Interviewer: The target is a GNAT family N-acetyltransferase from Lactobacillales.

Target sequence: MKTVWTNDINSEPYRDALKVRKEVFVDEQGIDIDEEIDKYEADCLHMVGYNSDNEPVYTARLLALTPNAAKLQRVAIAQKYRGQGLGRELMAVVEAKALEEHFSQIILGAQEHVTSFYEALGYENMDTPKYMDAGIMHVDMEKSIGHVNE

Starting minibinder: MTIEEVALHWIERIRKAHERKDEARLEIFVYMYGERAKQEGLDEFRKIFAKYAPKTDFVKRVFEEVVRRR

Designer: All structures and binding effects here are computed estimates, which only experiments could confirm.

Interviewer: How does the binder fare with I28E?

Designer: The calculation disfavors it. In the binder's second helix, I28 rests against the target's A69, Q105 and I107. With glutamate there, no reliable bound arrangement emerges, probably because a charge is costly on this largely nonpolar patch. The starting design remains the parent sequence.

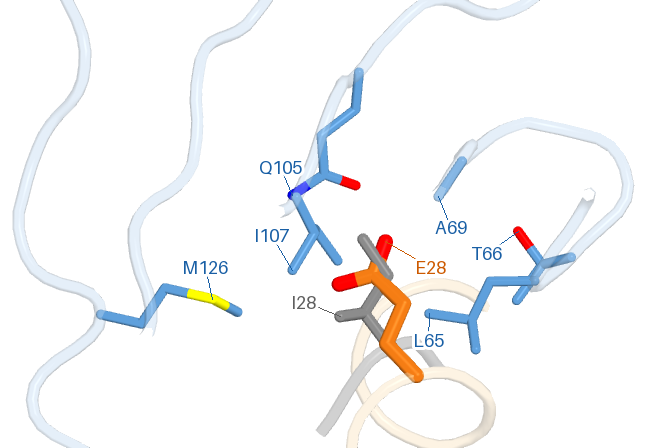
I28E near the target's A69, Q105 and I107, with the old side chain gray, the new one orange and target residues blue. In every panel, a dashed line is a polar contact in that particular model; the text counts only contacts that most of the models share.

Interviewer: What about Y31H, along the same helix?

Designer: That edit is favored and enters the parent sequence. Tyrosine only grazes the target's L65, whereas histidine lies against it and hydrogen bonds to its backbone, which may explain the gain. Elsewhere, binder E35 gains a hydrogen bond to target Y40, while binder K38 approaches the like charge of target K39 and binder R70 stops resting on that lysine.

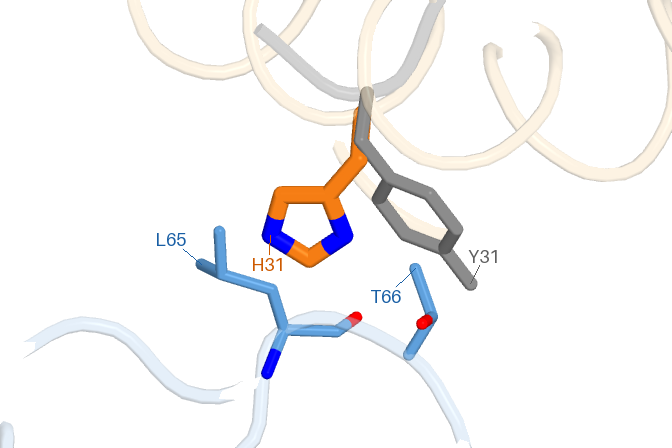
Y31H beside the target's L65 and T66.

Interviewer: And R25F?

Designer: The calculation is indifferent, so R25 stays. This second-helix arginine forms a salt bridge with the target's E142, while phenylalanine leans on E142 and Q105. Binder E35 also loses its hydrogen bond, and K38 moves away from the target's K39. The added surface contact may roughly make up for the lost polar pairings.

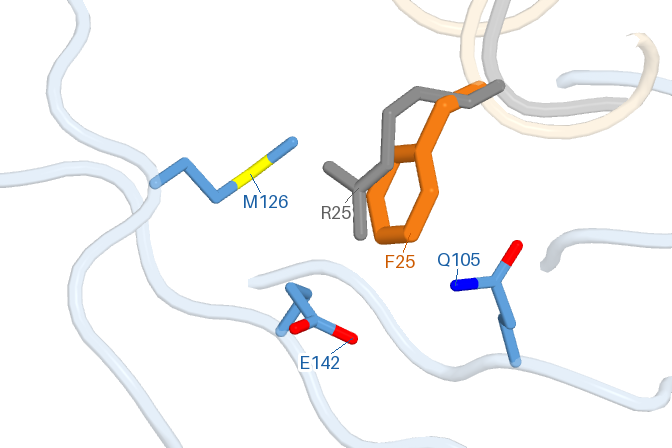
R25F with the target's Q105, M126 and E142.

Interviewer: What does R13L do in the first helix?

Designer: It is favored by the calculation, and the parent sequence takes it up. Arginine hydrogen bonds to the backbone of the target's M126 and lies along D127. Leucine gives that up to settle against T128. A compact nonpolar side chain may suit this loop because it sheds water more easily and loses less freedom on binding.

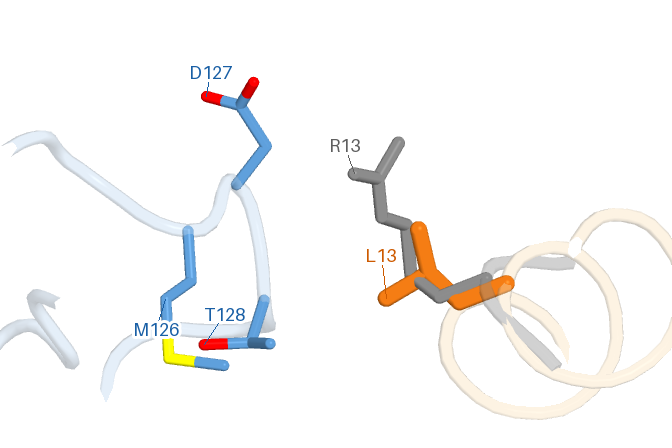
R13L beside the target's M126, D127 and T128.

Interviewer: Next is E40V, in the binder's second helix.

Designer: This one is disfavored, and glutamate stays. E40 just brushes the target's Y131, and valine makes no lasting contact. Binder R36 also loses its hydrogen bond to the backbone of target K130. Valine's branching near the backbone suits helices poorly, so the cost may lie partly within the binder.

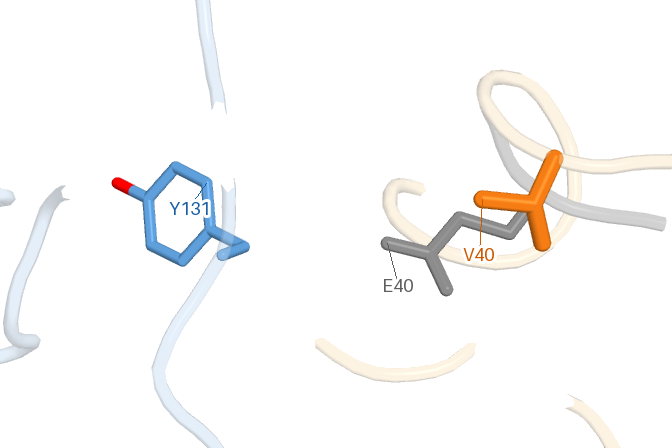
E40V near the target's Y131.

Interviewer: How do V6S and R69Y do together?

Designer: The calculation favors the pair, and both carry forward. In the first helix, serine sits against the target's P129 as valine does. In the binder's tail, R69 has no stable partner, but Y69 hydrogen bonds through its own backbone to target K39. Binder R36 also trades its bond to target K130 for a salt bridge with D140. Either edit could be responsible for the gain.

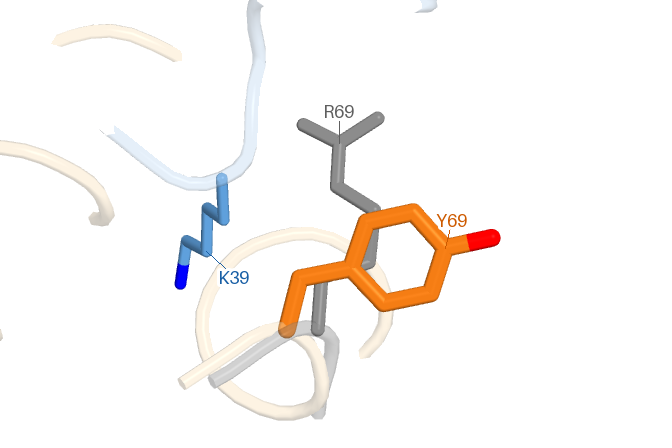
R69Y next to the target's K39.

Interviewer: What happens with A24R, H31R and R70Q?

Designer: Together they are favored, giving a new parent sequence. In the second helix, R24 just reaches the target's N68 and S104, where alanine has no regular contact. R31 keeps histidine's contact with target L65 and the bond to its backbone, and binder M32 now meets L65 too. In the tail, Q70 keeps the main-chain bond that R70 now makes to target K39, while removing a positive charge near that lysine. Each change could plausibly help, but their shares can't be separated.

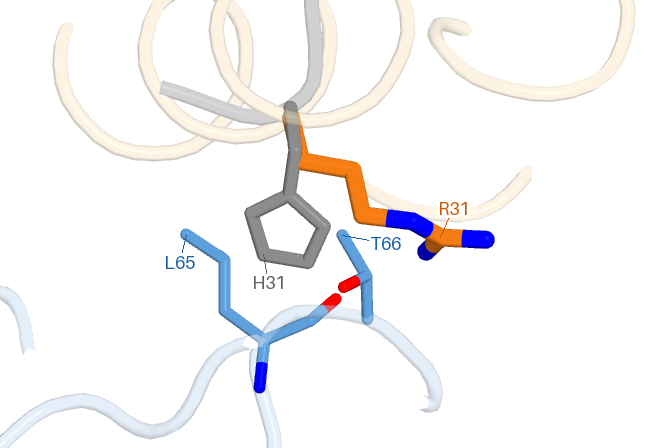
H31R beside the target's L65 and T66.

Interviewer: And I28R?

Designer: It is strongly disfavored by the calculation, so isoleucine stays. Arginine retains the contacts with the target's A69 and I107, and adds a hydrogen bond to Q105 and a salt bridge with E142. Those additions look attractive, yet both charges have now fared poorly here. I infer that burying a charged group at this patch costs more than its new partners repay.

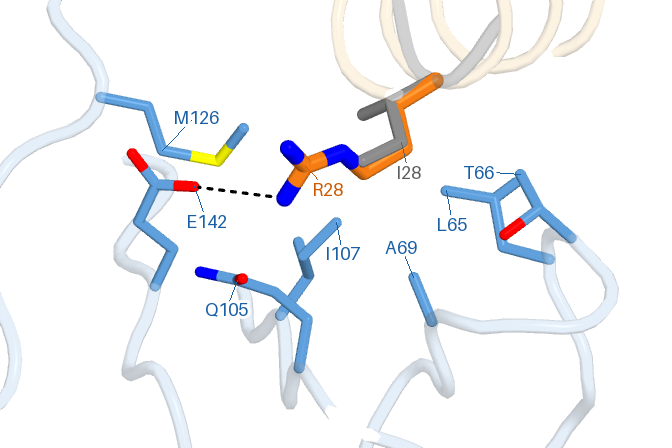
I28R among the target's A69, Q105, I107 and E142.

Interviewer: What comes of H9R with Y69H?

Designer: The pair is neither favored nor disfavored, and neither edit is kept. In the first helix, R9 reproduces histidine's bond to the backbone of target D127 and its contact with P129. In the current parent sequence, Y69 bonds to the target's K39 and D43 and rests on its Y40, and H69 loses all of that. The contacts don't explain why this costs so little.

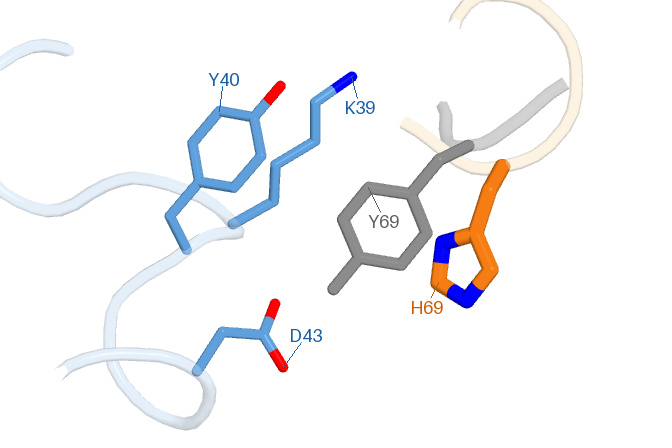
Y69H near the target's K39, Y40 and D43.

Interviewer: What about R24K, F29L and K38P, all in the second helix?

Designer: The calculation heavily disfavors them, and the parent sequence stands. Positions 24 and 29 go from light contacts to fewer still, dropping the target's S104 and M126 respectively. P38 loses lysine's hydrogen bond to target Y40. Binder E35 swaps its own bond to that tyrosine for a salt bridge with target K71, and binder R36 releases the backbone of target P129. Proline tends to break helices, making it a suspect, though it is not tested alone.

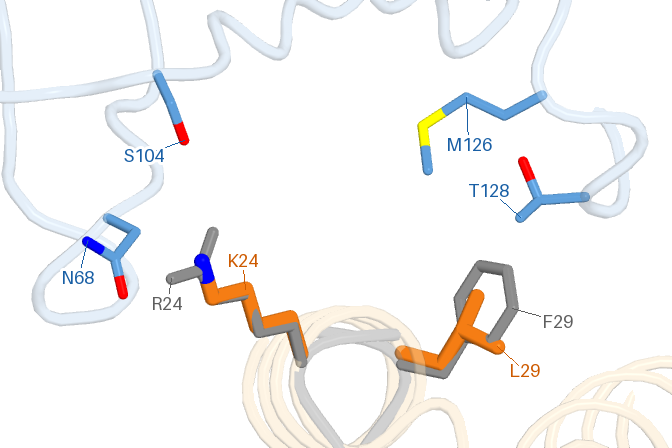
R24K and F29L with the target's N68, S104, M126 and T128.

Interviewer: How does I28V with E40Y turn out?

Designer: It comes out about even, so the parent sequence is unchanged. Valine stays nonpolar but is shorter, and only skims the patch around the target's A69 and I107. Tyrosine at binder position 40 goes beyond glutamate's light touch, lying against target Y131 and M132 and bonding to the M132 backbone. Binder R36 loses its bond to target P129. Gains and losses may cancel, or each edit may matter little.

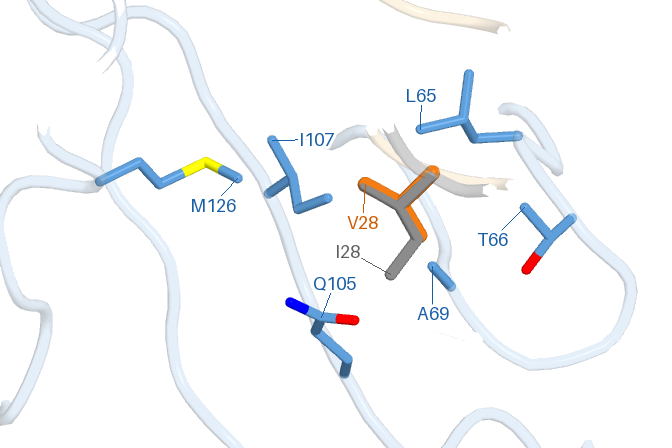
I28V near the target's L65, A69, Q105 and I107.

Interviewer: And E27R?

Designer: The calculation disfavors this charge reversal, and it is dropped. Either side chain rests on the target's T66 from the second helix, and binder R24 even gains a hydrogen bond to target S104. The contacts offer no explanation. One possibility is that a positive charge sits badly between the binder's own R24 and R31, where glutamate could steady the helix.

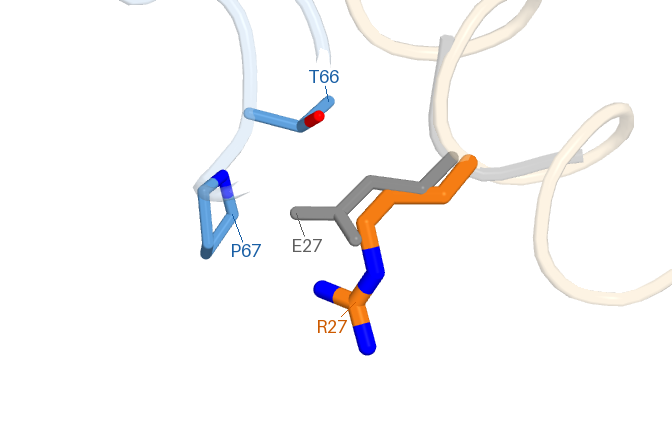
E27R beside the target's T66 and P67.

Interviewer: What if E40Y is paired with L13G?

Designer: That combination is disfavored and left behind. The new tyrosine again meets the target's Y131 and bonds to the M132 backbone, but glycine abandons leucine's contact with T128. Binder R36 loses its bond to target P129 and approaches the like charge of target K71. Glycine removes nonpolar surface and loosens helices, so it may contribute, though neither edit is isolated.

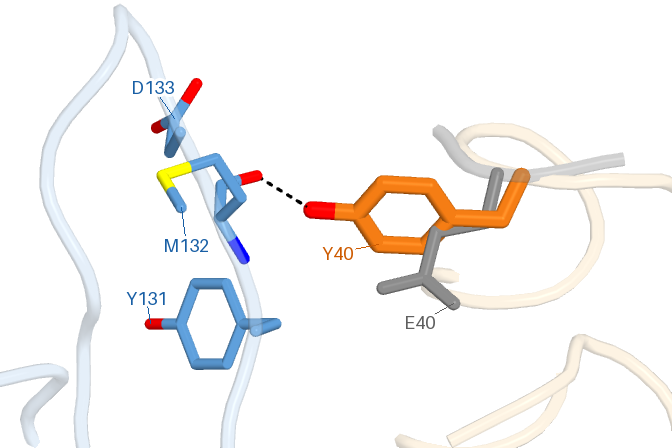
E40Y with the target's Y131, M132 and D133.

Interviewer: How about S6L and E27K?

Designer: They are disfavored by a wide margin, and neither is adopted. L6 still lies against the target's P129, and K27 against its T66. The losses appear elsewhere: binder M32 leaves target L65 and I107, and binder R36 loses its bond to target P129. The result fits the idea that position 27 suits a positive charge poorly, but leucine may share the blame.

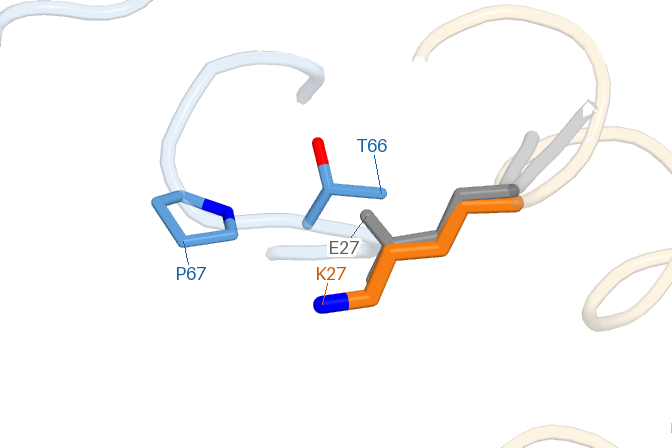
E27K beside the target's T66 and P67.

Interviewer: What does R31Y do, bringing back the starting residue?

Designer: The calculation strongly disfavors it, so R31 remains. Tyrosine lies against the target's L65 and T66 but lacks arginine's hydrogen bond to the L65 backbone. Binder Y69 also loses its bond to target K39. Both histidine and arginine make the L65 bond and both outdo tyrosine, which suggests that a well-placed donor matters more here than aromatic bulk.

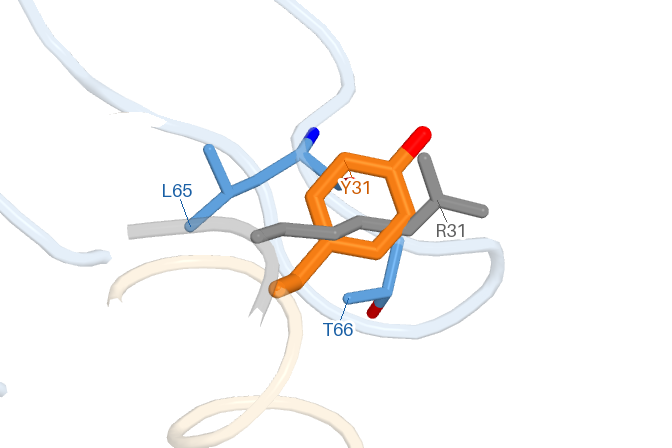
R31Y beside the target's L65 and T66.

Interviewer: And R25E, M32E and Y69R together?

Designer: They are sharply disfavored, and the predicted complex is too uncertain to read new contacts from. In the parent sequence's arrangement, E25 would face the target's E142, turning a salt bridge into repulsion. E32 would put a negative charge where methionine nestles among the target's L65, I107, M126 and D140. R69 would remove the ring that rests on target Y40. Any of these could hurt, and none is kept.

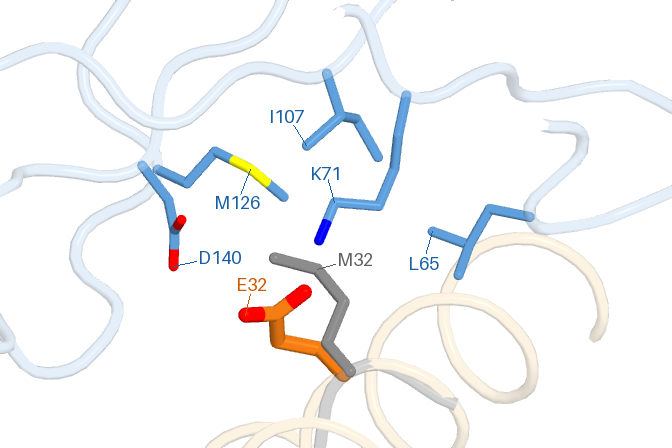
M32E, laid onto the earlier design's pose, among the target's L65, K71, I107, M126 and D140.

Interviewer: Which design comes out best overall?

Designer: The parent sequence from round seven, carrying V6S, R13L, A24R, Y31R, R69Y and R70Q. The calculation favors it far above the start, and its interface is predicted with confidence.

Final sequence: MTIEESALHWIELIRKAHERKDERRLEIFVRMYGERAKQEGLDEFRKIFAKYAPKTDFVKRVFEEVVRYQ

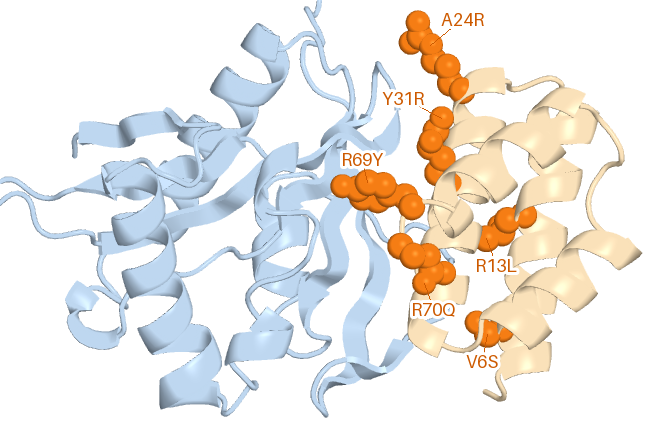
The final complex, with the target pale blue, the binder pale orange and side chains that differ from the start as orange spheres.

Interviewer: So what does this target want from a binder?

Designer: The predictions favor nonpolar side chains at binder positions 28 and 32, covering the target's surface around L65, A69, I107 and M126. Beside them, position 31 does best with a donor such as arginine or histidine that reaches the L65 backbone. On the first helix, leucine is preferred to arginine at 13, against target T128, while binder S6, H9 and W10 line the loop around target P129.

Polar contacts surround these. Binder R25 and R36 pair with the target's E142 and D140, and binder E35, K38 and the tail engage the target's loop at K39 and Y40. The R25 salt bridge and the Y69 contacts appear replaceable.

The predictions argue against either charge at binder position 28, a positive charge at 27, tyrosine at 31 and valine at 40. More tentatively, since these edits come only in combinations, they discourage glutamate at 25 or 32, and proline or glycine within the helices.